Mutating a nanobody against a DUF4442 domain-containing protein

Target, a DUF4442 domain-containing protein from Saprospirales: MPQATTDTDTSNAAQSLSLTAFIQNLNTPWKLCLYFFRHLPSCWFWGVRVKECTPDKAVVAIPFSWRTQNPFRSTYFAALAGAAELSTGLMAMIAIQDKGRISMLITGMEMKYLRKATGLTIFTCEEGPAIHAAVQRAIETGLGQEVRVHTTGSDADGDVVCEAWFTWSFKRKVQK

Starting nanobody, numbered sequentially along the chain: EVQLVESGGGLVQAGGSLRLSCVASGITLDDNYTAWYRQPPGNERDWVATIHKDSTYYADSVKGRFTVSRDNAKNTLYLQMNSLEPEDTATYYCWDSKYRIWGQGTLVTVSS

Predicted complex (target, then binder):
């Protein structure tokens, strides 16, 4: 009986572990904290945390604190925007993983501030499939592809305090 | 009223085949990116296959076993699943890129 499953299992296991490990790192607080400190110190300073991150959904929290406050005792608008952006960017990083060299870049944003954010704000984005489809279009066409995605910021009681839309651009890089 | 309705799920023995259908209502499927996803019990929803015009794309775990197709006249997306394995057990969903909507899902159970 040939062991064709051994070769297939080894290949699938290696790919699965790599993608699973990447997602696991995004969900591991001390690894993400080190990443923020080295590469995104604004989010480190603000105490931004990832509550949940999957290919389809990201949940990102930002506290109200001395580091995130504005002069009017609510969360600084740019701190809210940074957390909102991260809730979409995590899924973008997952979507390009193991797809070759694909650039990702924000080309636009819109944000609506509906209520003062005076406590923990939780951003939830469920637009992973739309981001994944945009990456597929970029691979298929070889051209830059954009997608506008939505994220919602809620307080601890579940009331919406802000909304944001980010336009991500993906493009397959040509190897030279 | 816009909705996607999956059907064709059920119980099948390992090595067997099954064909899923996703009928769109209130919208016309055309040259959109339309996809199948699946959610194994207790796990994350995973991408399975995508179709756009004449182009098809597959997750590595299903390449060579699954075929996605679309019949625009019937406004229906199909997923032909062959050589099924117990790891293919999941609720299967269709998704449309234009309206960013999901169907309700159809359960596929593959027994040893």
């Amino acid at each position: 009986m040939p062991q064709a499953t051994t070769d297939t299992d080894t290949s699938n296991a290696a790919q699965s572990l790599s993608l699973t490990a990447f997602i696991q790192n995004l969900n591991t607080p001390w690894k993400l904290c080190l990443y923020f400190f080295r590469h995104l110190p604004s989010c480190w300073f603000w105490g931004v945390r990832v509550k949940e991150c999957t290919p389809d959904k990201a949940v990102v929290a930002i506290p109200f604190s001395w580091r995130t406050q504005n002069p009017f005792r609510s969360t600084y608008f740019a701190a809210l925007a940074g957390a909102a952006e991260l809730s979409t960017g995590l899924m973008a990083m997952i979507a390009i993983q193991d797809k070759g060299r694909i650039s990702m870049l924000i080309t636009g944003m819109e944000m609506k501030y509906l209520r003062k954010a005076t406590g923990l704000t939780i951003f939830t984005c469920e637009e992973g499939p739309a981001i994944h489809a945009a990456v597929q279009r970029a691979i298929e066409t070889g051209l830059g592809q954009e997608v506008r995605v939505h994220t919602t910021g809620s307080d601890a009681d579940g009331d919406v305090v802000c909304e944001a839309w980010f336009t991500w651009s993906f493009k397959r890089k040509v190897q030279k | 009223e816009v909705q996607l309705v999956e059907s064709g799920g059920g119980l099948v023995q390992a090595g067997g085949s099954l064909r899923l259908s996703c009928v769109a209502s209130g919208i016309t499927l055309d040259d959109n990116y339309t996809a199948w996803y699946r959610q194994p019990p207790g796990n994350e929803r995973d991408w399975v296959a995508t179709i756009h015009k004449d182009s098809t794309y597959y997750a590595d775990s299903v390449k060579g076993r699954f075929t996605v197709s679309r019949d625009n006249a019937k406004n229906t997306l199909y997923l032909q699943m062959n050589s099924l394995e117990p790891e293919d057990t999941a609720t299967y969903y269709c998704w449309d890129s234009k309206y960013r909507i999901w169907g309700q899902g159809t359960l596929v159970t593959v027994s040893s």

All structures and outcomes here came from computational prediction, and none was measured in an assay.

1. In the His52→Gly, Arg100→Trp variant, the predicted bond with the target was far weaker than in the starting design, which remained the running best. Binder His52 had hydrogen-bonded to target Glu140. Binder Arg100 had formed a salt bridge with target Glu127, rested against Ala130 and hydrogen-bonded to the backbone of Arg148. The variant could not be placed reliably on the target, and either mutation may have been responsible.

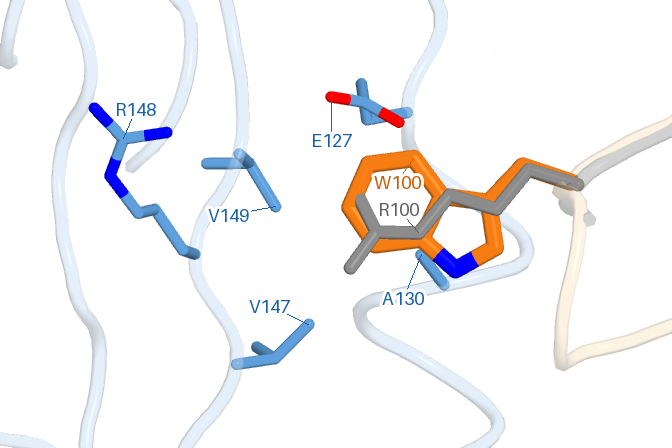
Arg100→Trp laid onto the earlier pose near target Glu127, Ala130 and Arg148, with the old side chain gray, the new one orange and target residues blue. Dashes in these pictures mark polar contacts in a single prediction; a bond that most other predictions lack is treated as absent in the text.

2. Carrying Tyr33→Ser, the modelled complex appeared much less stable than the running best. Binder Tyr33, in CDR1, had lain against target Arg137 and hydrogen-bonded to Glu140. No dependable binding mode emerged with serine, which was probably too short to replace those contacts and had no charge to compensate.

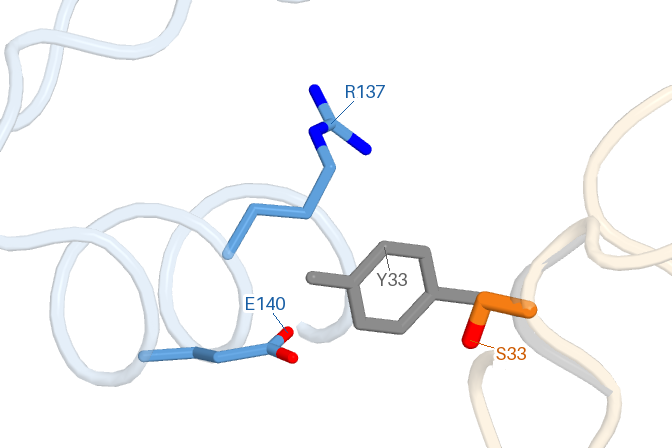
Tyr33→Ser superimposed on the earlier pose, beside target Arg137 and Glu140.

3. The Tyr33→Leu, Tyr57→Glu variant was predicted to bind far less tightly than the running best. Both binder tyrosines had hydrogen-bonded to target Glu140. The leucine side chain could make no such bond, and the new glutamate may have repelled Glu140, but the resulting structure was too uncertain to support either explanation.

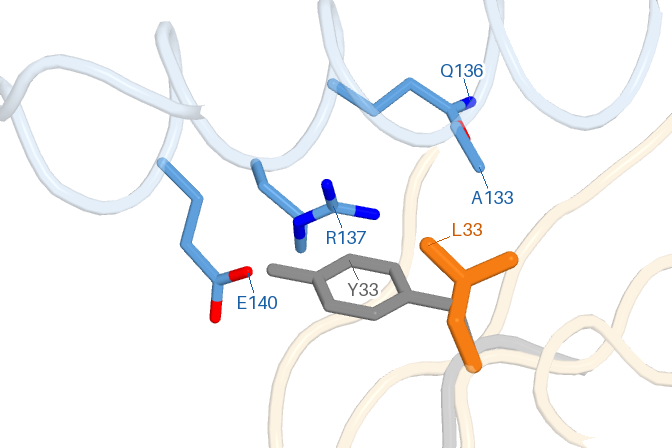
Tyr33→Leu overlaid on the earlier pose, with target Ala133, Gln136, Arg137 and Glu140.

4. With Thr34→Asn and Ser55→Lys, the nanobody was expected to bind much more loosely than the running best. Binder Thr34 had made no consistent target contact, whereas Ser55 had hydrogen-bonded to target Glu140. The variant found no well-defined position. Lysine might have been too long despite its complementary charge, or asparagine might have disturbed the nanobody's own structure.

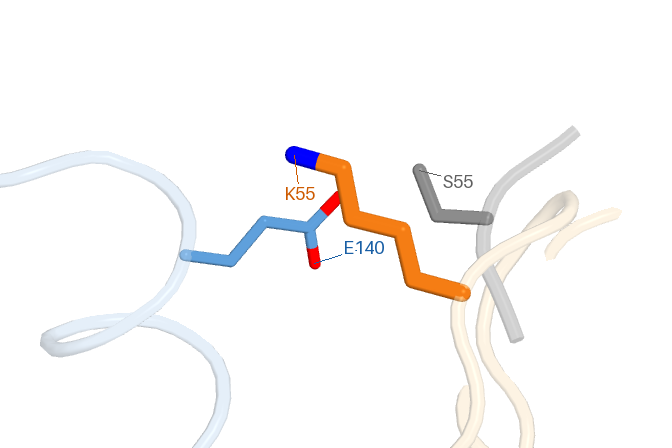
Ser55→Lys beside target Glu140.

5. With the running best as the baseline, Tyr33→Asp raised predicted affinity, and the mutation was carried forward. The binder gave up the tyrosine's hydrogen bond to target Glu140, but Asp33 formed a salt bridge with Arg137 and touched Ala133. Binder His52 also came to rest against target Arg137. Since serine had fared poorly here, the gain probably came from pairing opposite charges rather than from shortening the side chain.

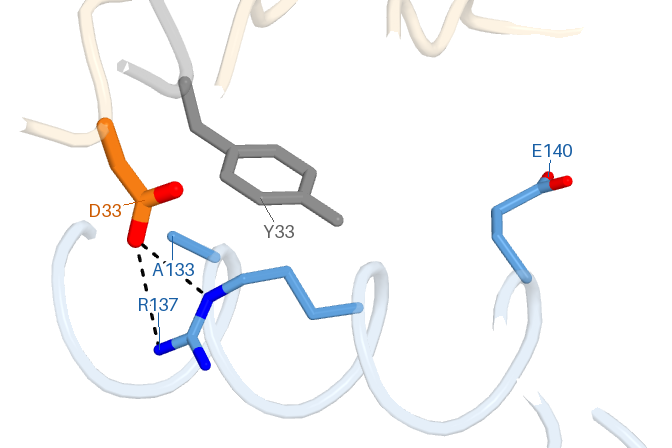
Tyr33→Asp with target Ala133, Arg137 and Glu140.

6. Once Asp33→Asn and Tyr57→Phe were introduced, the binder was predicted to hold the target far more loosely than the running best did. Asparagine removed the charge that had paired with target Arg137. Phenylalanine removed the hydroxyl from binder Tyr57, which had lain against target Arg137 and Glu140. Both mutations roughly preserved shape, yet no reliable complex emerged, and their effects could not be separated.

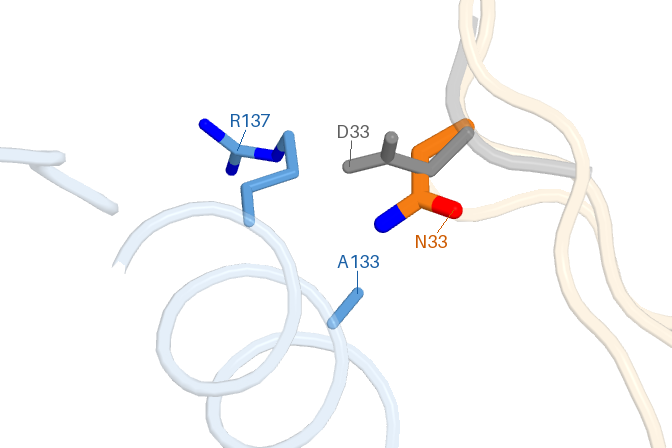
Asp33→Asn laid onto the earlier pose, near target Ala133 and Arg137.

7. In the Arg100→Gly variant, the computed bond with the target was much weaker than in the running best. Glycine left this CDR3 position with no side chain to reach target Glu127, Ala130 or the Arg148 backbone, and the binder's placement became uncertain. Added loop flexibility may also have contributed.

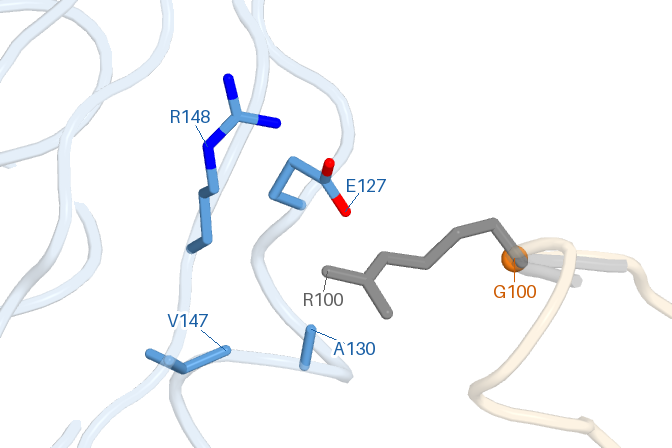
Arg100→Gly overlaid on the earlier pose, with target Glu127, Ala130, Val147 and Arg148.

8. Carrying Trp95→Val, the predicted complex appeared far less stable than the running best. Binder Trp95, also in CDR3, had covered Pro129 and Ala130 on a target helix. The variant had no clear binding mode. Valine was still hydrophobic, which suggested that these small target residues needed the broad surface of the indole ring.

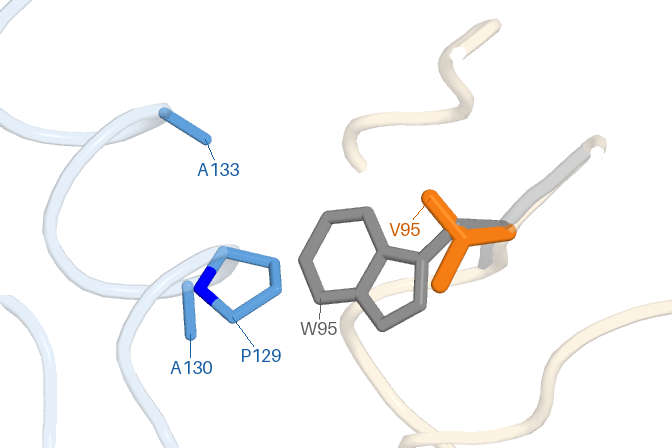
Trp95→Val superimposed on the earlier pose, near target Pro129, Ala130 and Ala133.

9. The Arg100→Leu variant was modelled as binding much less tightly than the running best. No trustworthy arrangement of the two chains was found. Leucine could in principle have touched target Ala130, but it could supply neither the salt bridge to Glu127 nor the hydrogen bond to the Arg148 backbone. Together with the glycine result, this pointed to a need for arginine's charged, hydrogen-bonding tip.

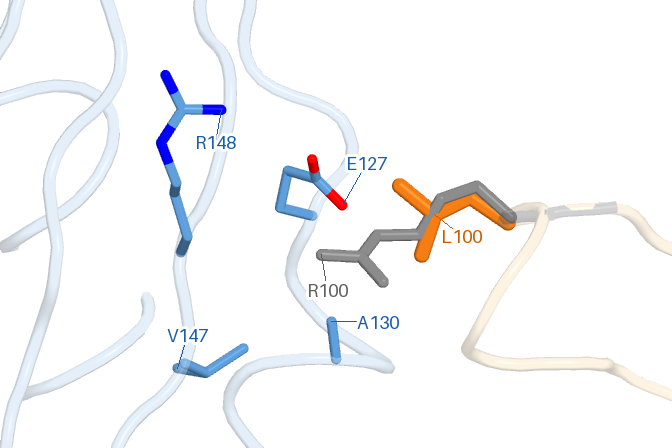
Arg100→Leu laid onto the earlier pose, with target Glu127, Ala130, Val147 and Arg148.

10. With His52→Met and Tyr57→Leu, the nanobody was predicted to bind far more tightly than the running best, and both CDR2 mutations were kept alongside Asp33. Binder His52 had touched target Arg137, whereas Met52 lay across Gln136, Arg137 and Glu140. Binder position 57 shifted from target Arg137 and Glu140 to Gln136 and Glu140. Elsewhere, binder Thr50 regained a hydrogen bond to target Gln136, and target Ala133 now touched binder Trp95 instead of Asp33. The flexible nonpolar side chains probably fitted well against the carbon-rich stems of the polar helix residues, although this variant did not show how much each contributed.

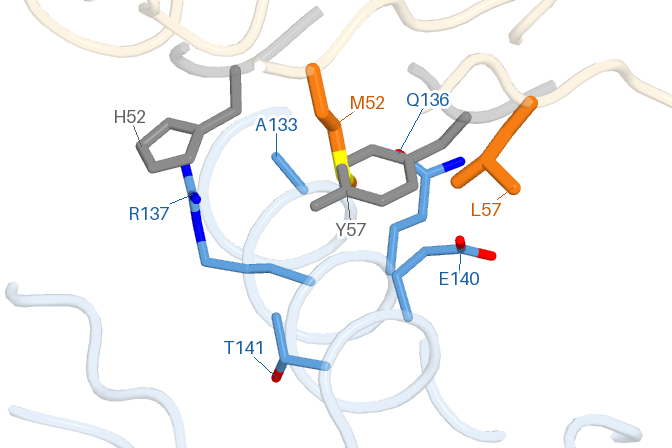
His52→Met and Tyr57→Leu with target Ala133, Gln136, Arg137, Glu140 and Thr141.

11. Relative to the new running best, Asp33→Asn with Ser55→Pro sharply lowered computed affinity. Binder Asp33 had paired with target Arg137, while Ser55 had only grazed Glu140. The variant could not be positioned with any certainty. Loss of the charge was again a plausible cause, but proline could also have distorted the CDR2 backbone.

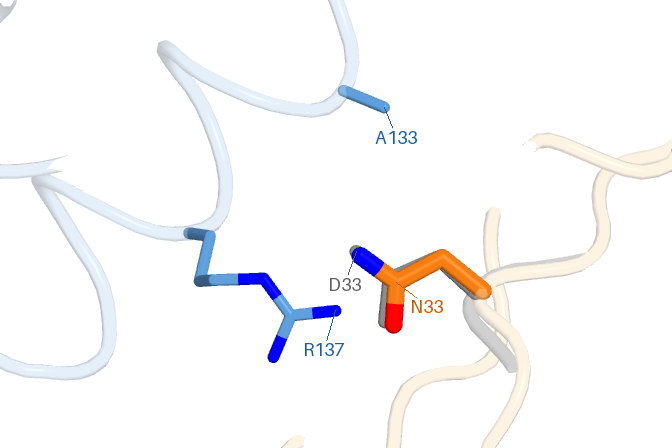
Asp33→Asn overlaid on the earlier pose, beside target Ala133 and Arg137.

12. Once Leu57→Tyr was made, the binder was expected to hold the target much more loosely than the running best did. The restored tyrosine touched and hydrogen-bonded to target Glu140 but lacked leucine's contact with Gln136, and binder Met52 lost its contact with Glu140. This reversal showed that Leu57 mattered when Met52 was present, apparently because their combined packing was worth more than the hydrogen bond.

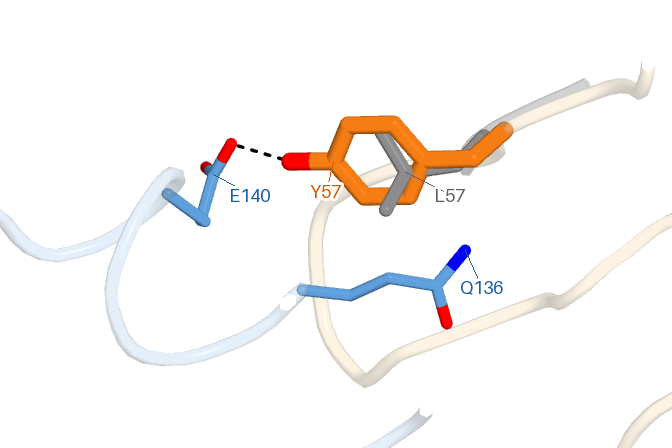
Leu57→Tyr with target Gln136 and Glu140.

13. In the Leu57→Arg variant, the predicted bond with the target was weaker than in the running best. Arginine kept the contact with target Gln136 and replaced the packing against Glu140 with a salt bridge. The contacts alone did not explain the loss, though the ion pair may have failed to repay the cost of desolvating and ordering a long, charged side chain.

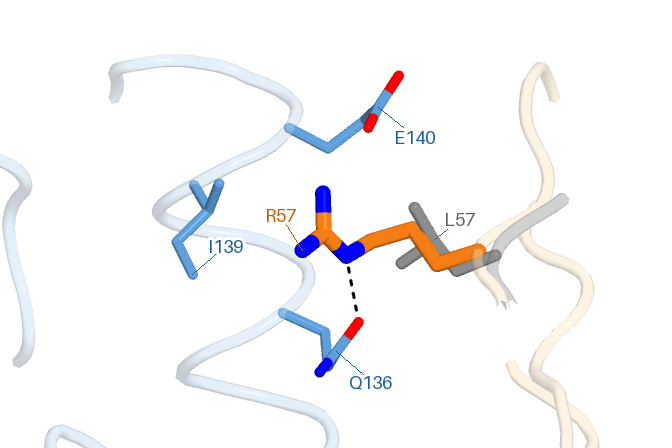
Leu57→Arg with target Gln136, Ile139 and Glu140.

14. Carrying Leu57→Phe, the modelled complex appeared less stable than the running best. Phenylalanine still lay against target Glu140 but, like tyrosine, missed Gln136. Hydrophobicity alone therefore seemed insufficient, and branched leucine probably fitted this spot better than a flat ring.

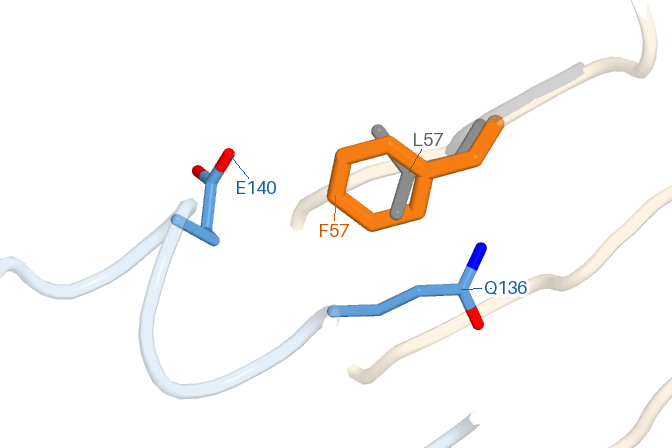
Leu57→Phe beside target Gln136 and Glu140.

15. The Thr50→Gln variant was predicted to bind far less tightly than the running best. Binder Thr50 had hydrogen-bonded to target Gln136, whereas the longer glutamine touched Ala133 instead. Binder Met52 also lost its contact with Gln136, suggesting that the larger side chain both missed the hydrogen bond and unsettled its neighbor.

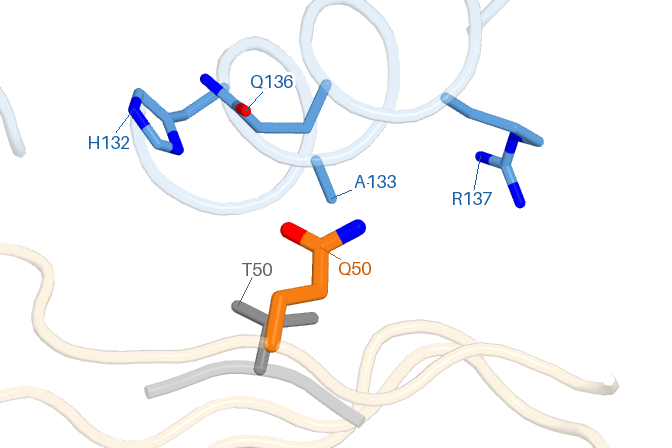
Thr50→Gln with target His132, Ala133, Gln136 and Arg137.

16. With Thr50→His and Arg100→Val, the nanobody was expected to bind much more loosely than the running best. The mutations removed both the hydroxyl that had bonded to target Gln136 and the charged group that had engaged Glu127. No credible pose remained. The loss agreed with the single mutations at both positions but could not be apportioned between them.

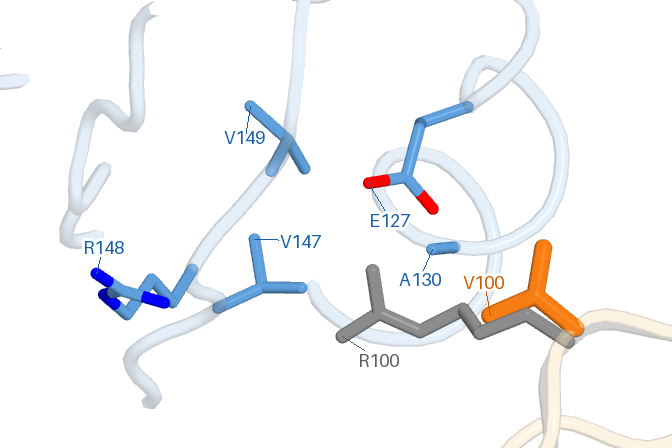
Arg100→Val superimposed on the earlier pose, near target Glu127, Ala130 and Arg148.

The best design overall was variant 10, which carried Tyr33→Asp, His52→Met and Tyr57→Leu. Its interface was modelled with confidence, and its predicted binding was far better than that of the starting nanobody.

Final sequence: EVQLVESGGGLVQAGGSLRLSCVASGITLDDNDTAWYRQPPGNERDWVATIMKDSTLYADSVKGRFTVSRDNAKNTLYLQMNSLEPEDTATYYCWDSKYRIWGQGTLVTVSS

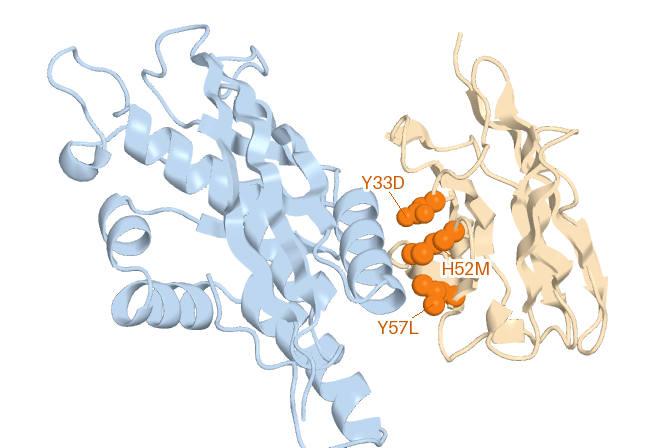
The whole final complex, with the target pale blue, the binder pale orange and the side chains that differ from the start as orange spheres.

The predictions favored a binder that covered the target's helical face from Pro129 to Glu140 and matched particular charges. They preferred a short acidic side chain at binder position 33, opposite target Arg137, and arginine at position 100, reaching target Glu127 and the Arg148 backbone. They also favored the broad ring of binder Trp95 over target Pro129, Ala130 and Ala133, the small hydroxyl-bearing Thr50 beside target Gln136, and the nonpolar pair Met52 and Leu57 against target Gln136, Arg137 and Glu140. Framework residues, none of them mutated, completed the interface: binder Tyr37 and Trp102 met target Pro129, Trp47 met His132 and Gln136, Glu44 met Thr54, and Arg45 formed a salt bridge with Asp56.

The predictions disfavored serine at binder position 33, a longer side chain at 50, an aromatic ring or arginine at 57, a small side chain at 95 and an uncharged one at 100. Asparagine at 33 and lysine or proline at 55 also fared poorly, though they were tested only alongside other mutations. At position 57, close nonpolar packing was preferred to either a hydrogen bond or a salt bridge with target Glu140.